# Designing a nanobody against an Actinomycetes glyoxalase

The target, a glyoxalase from Actinomycetes: MPAITSRDVAAAEALYCGILGLEVAMRDEDSGFRMLRSPSNPSAQLVINDDGAVALPPGLVIDVGEAGEVDRVHASVSGMGLPVVDALSTRDWGIRRFSFVDTQGVCVTVVAHESPAERSPEAN

The starting nanobody, numbered sequentially along its chain: QVQLVESGGGLVQAEGSLRLSCLVSGDFFNYDALGWYRQAPGKQREFVARISIIDRTDYADSVRGRFTISKDNSKKTLYLQMGSLQPEDTAVYYCRLQDYVSYWGQGTQVTVSS

Every structure and outcome here is computed, so each verdict rests on a prediction and not on an experiment.

Trial 1. The edits are Y31->I in CDR1 and Y100->D in CDR3. The backbone of Y31 hydrogen-bonds to target R97, while Y100 hydrogen-bonds to target D86 and R91 and lies against R91. Together they are predicted to destabilize the complex severely. The model cannot place the variant reliably. An aspartate near D86 could be repelled, but the loss of either aromatic ring might also matter.

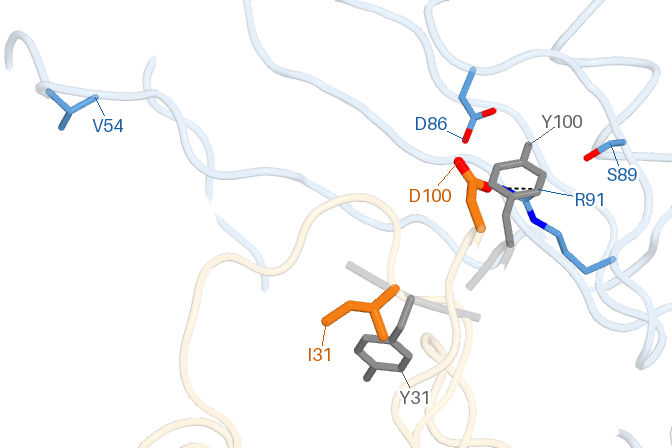
Y100->D and Y31->I are shown with target D86, S89 and R91, with old side chains gray, new ones orange and target residues blue. Each close-up shows one of several predicted models, with close polar atoms joined by dashes; the text goes by what most predictions agree on, which may be fewer bonds.

Trial 2. N30->G in CDR1 is paired with R56->A in CDR2. N30 only grazes target R97, and R56 rests on target H113. The predicted effect is strongly negative, so the starting design stays. No dependable pose emerges. Glycine may loosen CDR1, and alanine is probably too short to reach H113, but the two effects cannot be separated.

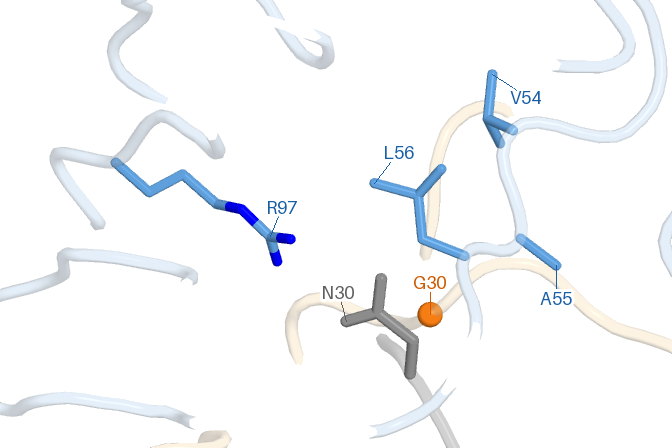
N30->G is laid onto the earlier pose near target V54, A55, L56 and R97.

Trial 3. D27->Y changes a CDR1 residue that has no consistent contact with the target. The edit is expected to enhance affinity, and it is carried forward in the best design so far. Y27 makes no consistent contact either, but the backbone of binder N30 gains a hydrogen bond to target R97, and binder I53 now touches target V111. The benefit seems indirect, perhaps arising from the shape of the loop.

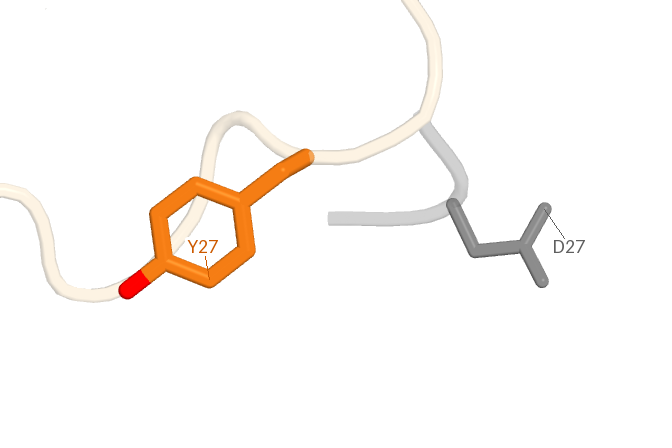
D27->Y is shown on the new pose, with no target residue near enough to draw.

Trial 4. R50->V shortens a CDR2 side chain that lies against target W93. Predicted affinity is about unchanged, and R50 is kept. Valine still touches W93, although binder A33 no longer does. Binder D58 gains a salt bridge to target R119 and a contact with S120, and the backbone of binder Y59 hydrogen-bonds to R119. These changes may cancel, and a positive charge appears dispensable at position 50.

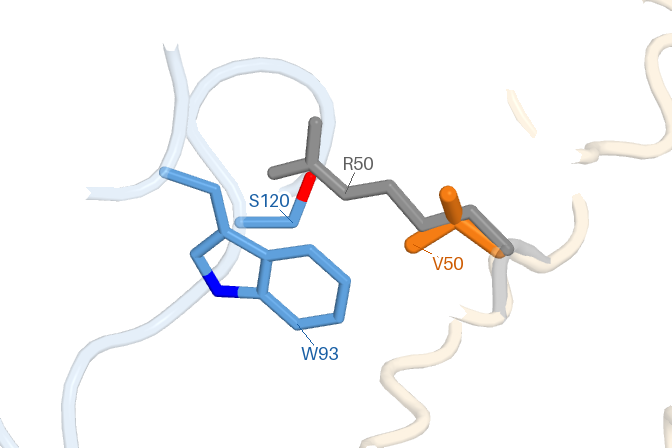
R50->V is shown on the new pose with target W93 and S120.

Trial 5. R50->D reverses the charge of the same residue beside target W93. This variant is far less likely to bind, by the model, and has no trustworthy pose. Since valine is tolerated, losing arginine is an unlikely explanation. A carboxylate is probably a poor partner for the tryptophan ring, especially with target D92 nearby.

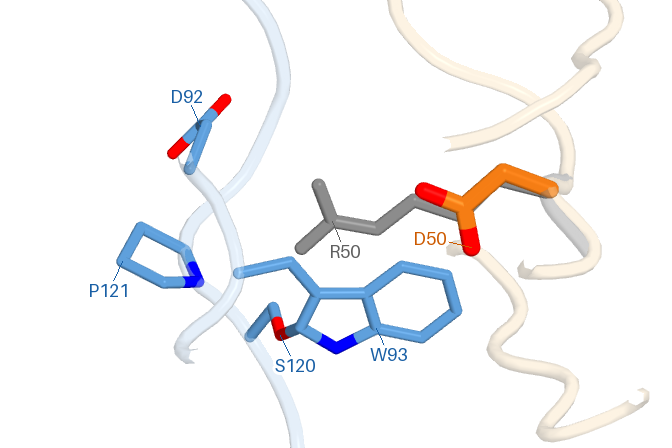
R50->D is laid onto the earlier pose near target D92, W93 and S120.

Trial 6. S52->Y replaces a CDR2 serine that touches target W93 and H113 and hydrogen-bonds to H113. The change is computed to be highly unfavorable. The binder's placement becomes uncertain. Serine offers a hydroxyl in very little space, whereas tyrosine holds its hydroxyl much farther out, on a ring that probably does not fit.

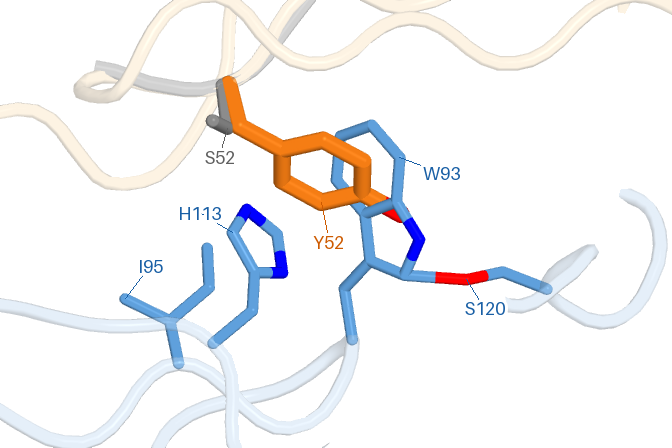
S52->Y is laid onto the earlier pose near target W93, I95 and H113.

Trial 7. F29->P and I54->P put a proline into each of CDR1 and CDR2. F29 lies against target G59 and C107, and I54 against target D63, V111, A112 and H113. A large reduction in affinity is expected, and the model settles on no clear arrangement. Proline restricts the backbone and replaces a larger hydrophobic side chain at both sites, so either edit could be responsible.

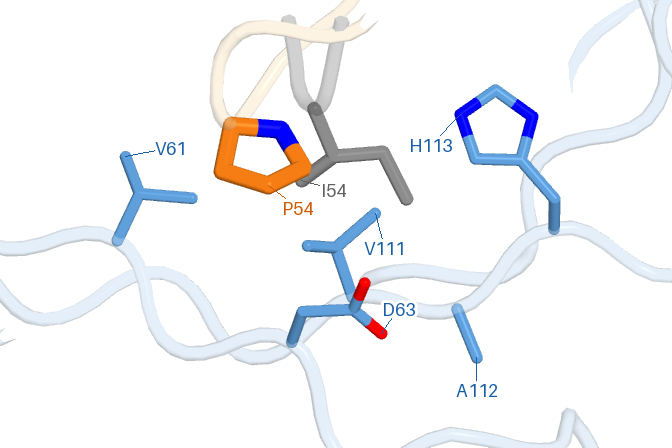
I54->P is shown with target V61, D63, V111, A112 and H113.

Trial 8. S52->E and R56->K both fall in CDR2. S52 hydrogen-bonds to target H113, while R56 now lies along target W93 and H113 and hydrogen-bonds to the backbone of S115. The pair is predicted to destabilize the complex greatly. There is no reliable structure to inspect. Glutamate may crowd the serine's site, and lysine keeps the charge of arginine but lacks its flat guanidinium group.

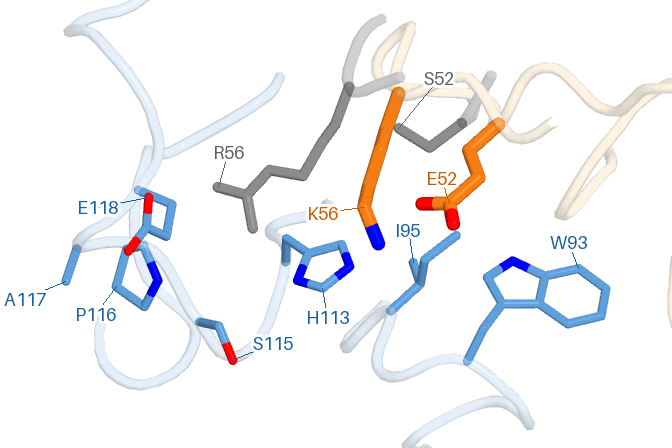
S52->E and R56->K are shown with target W93, H113, S115 and P116.

Trial 9. A33->I enlarges a CDR1 residue that touches only target W93. The model finds this design more likely to bind, and it becomes the best design so far, carrying Y27 and I33. Isoleucine contacts target D92, W93 and I95, although binder N30 loses its hydrogen bonds to target R97 and T109. The branched side chain probably fills space that alanine leaves open, and the added packing seems to outweigh those losses.

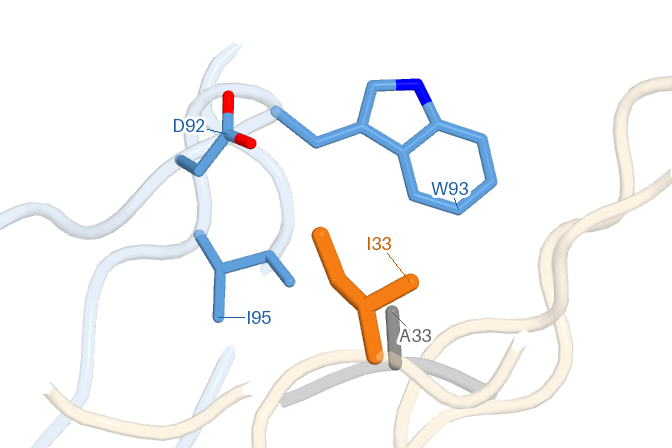
A33->I is shown with target D92, W93 and I95.

Trial 10. D32->G removes a CDR1 side chain that lies against target R91 and forms salt bridges with both R91 and R97. The predicted effect is negative and large, leaving no convincing pose. Glycine cannot pair with either arginine, so the lost salt bridges are the likely cause, though a more flexible loop may contribute.

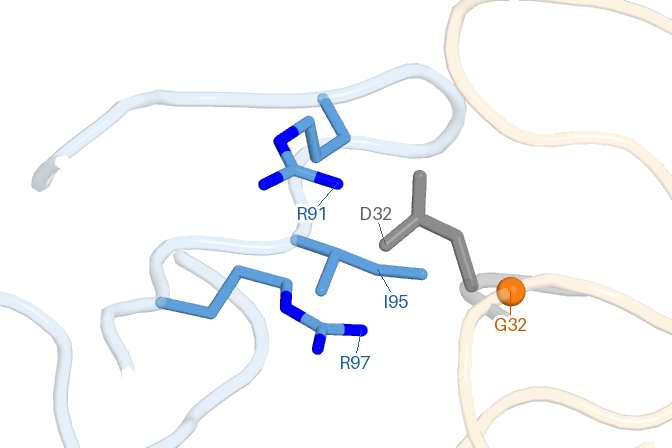
D32->G is laid onto the earlier pose near target R91, I95 and R97.

Trial 11. R50->P is combined with S52->E. Both original residues touch target W93, and S52 also hydrogen-bonds to target H113. The combination is computed to be very unfavorable. The model finds no secure placement. Proline could distort the strand leading into CDR2, but glutamate at 52, shared with trial 8, might suffice to explain the result.

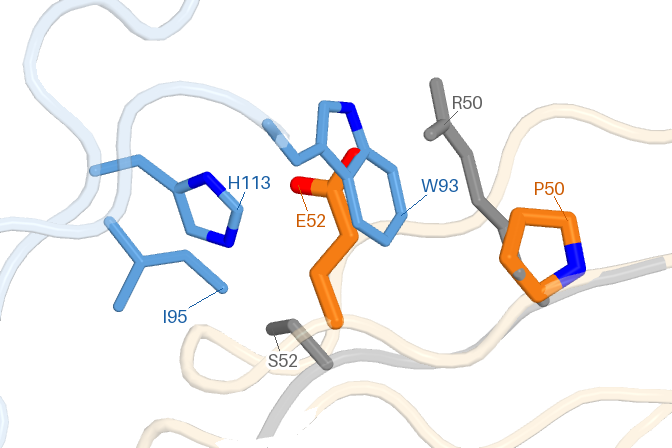
S52->E and R50->P are laid onto the earlier pose near target W93, I95 and H113.

Trial 12. I54->Y puts an aromatic ring where isoleucine meets target D63, V111, A112 and H113. Affinity is expected to fall sharply, and the pose is no longer well defined. This patch of target strands probably suits a compact hydrophobic side chain and lacks room for a long, rigid one.

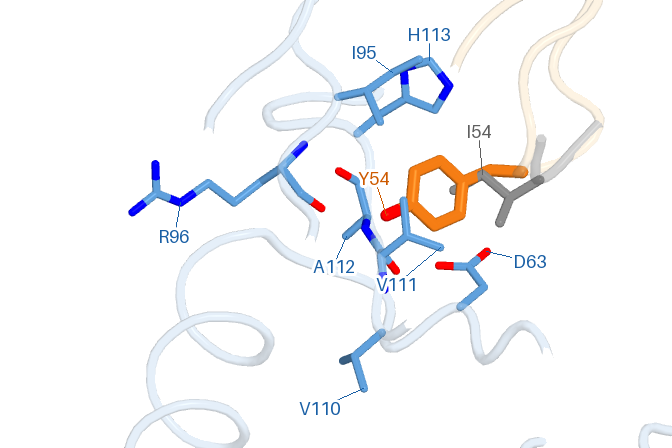
I54->Y is laid onto the earlier pose near target D63, V111, A112 and H113.

Trial 13. I53->W enlarges the neighboring CDR2 residue, which rests on target V61. By the model, binding becomes much less likely. No reliable contacts can be read from the prediction. Both side chains are hydrophobic, so the size and shape of tryptophan are the more plausible problem.

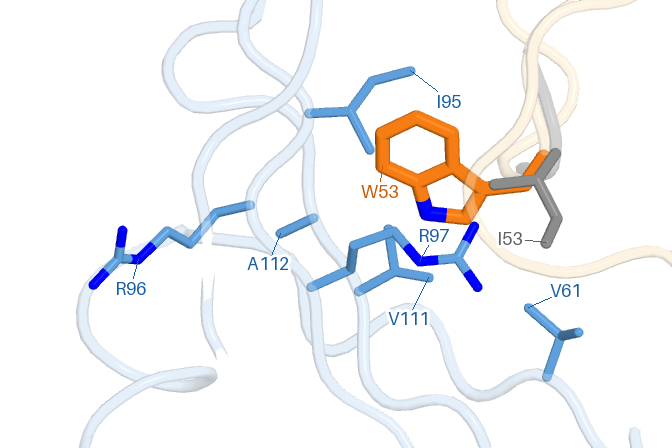
I53->W is laid onto the earlier pose near target V61, I95, R97 and V111.

Trial 14. S52->E is now made alone, at the serine that touches target W93 and hydrogen-bonds to H113. It is predicted to destabilize the complex substantially, again without a dependable pose. A longer, charged side chain probably fits this tight site poorly. This edit could account for trials 8 and 11, which therefore say little about K56 or P50.

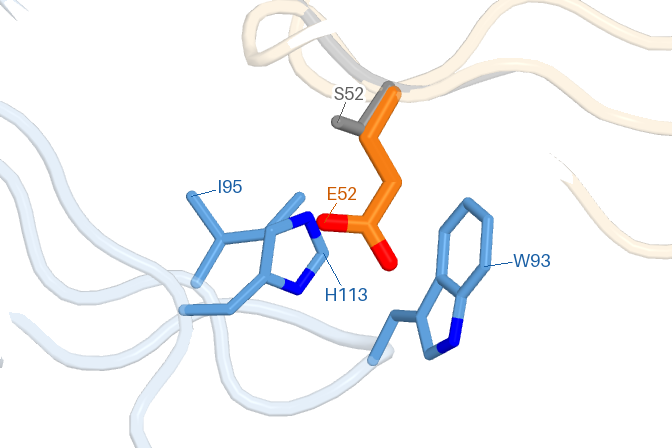
S52->E is laid onto the earlier pose near target W93, I95 and H113.

Trial 15. S52->F and I54->T change two residues that both contact target H113, with S52 also touching W93 and I54 also touching D63, V111 and A112. The predicted effect is heavily negative. The model cannot position the binder with confidence. Crowding at 52 would fit the tyrosine and glutamate results, while the smaller, more polar threonine at 54 cannot be judged separately.

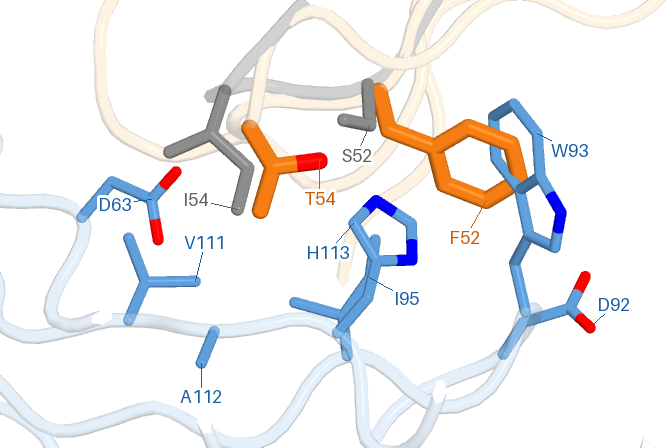
I54->T and S52->F are laid onto the earlier pose near target W93, V111, A112 and H113.

Trial 16. The edits are N30->D and Y100->R. N30 lightly brushes target D86 and R97, while Y100 hydrogen-bonds to target D86 and R91 and lies against R91. The pair is predicted to stabilize the complex, and both edits are kept. The pose shifts, and R100 forms a salt bridge with D86. Like charges also meet, with R100 near R91 and D30 near D86. The salt bridge is a plausible source of the gain, but neither edit is tested alone.

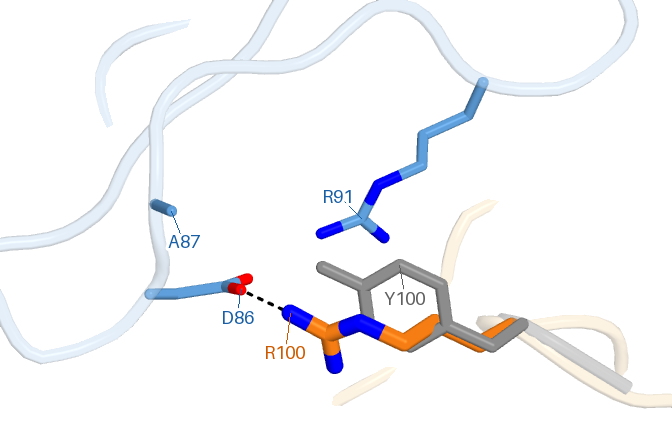
Y100->R is shown on the new pose with target D86, A87 and R91.

The best design overall carries D27->Y, N30->D, A33->I and Y100->R. It is predicted to bind much better than the starting nanobody, although confidence in its modelled interface is only moderate.

Its sequence: QVQLVESGGGLVQAEGSLRLSCLVSGYFFDYDILGWYRQAPGKQREFVARISIIDRTDYADSVRGRFTISKDNSKKTLYLQMGSLQPEDTAVYYCRLQDRVSYWGQGTQVTVSS

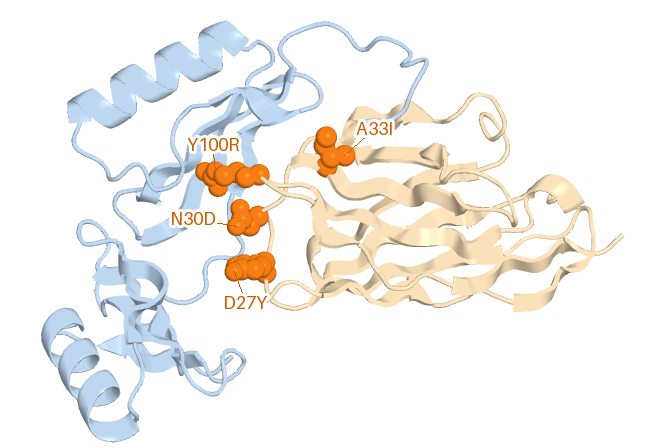
The final complex is shown with the target pale blue, the binder pale orange and the side chains that differ from the start as orange spheres.

The predictions favor a binder that surrounds target W93 and H113 with closely fitted side chains. Binder position 33 does better with isoleucine than alanine, reaching target D92, W93 and I95. Position 52 favors a small hydrogen-bonding serine, and position 50 accepts arginine or valine. Isoleucines at 53 and 54 suit the patch around target V61 and V111. R56 extends the contact toward target S115, though its contribution is never isolated.

Among the charged contacts, the predictions favor aspartate at binder position 32, facing target R91 and R97. They also favor arginine at 100, facing target D86, at least when D30 accompanies it. Tyrosine at 27 appears to help without steady contact. The changes they disfavor are large aromatic rings at 52, 53 and 54, aspartate at 50, glutamate at 52 and glycine at 32.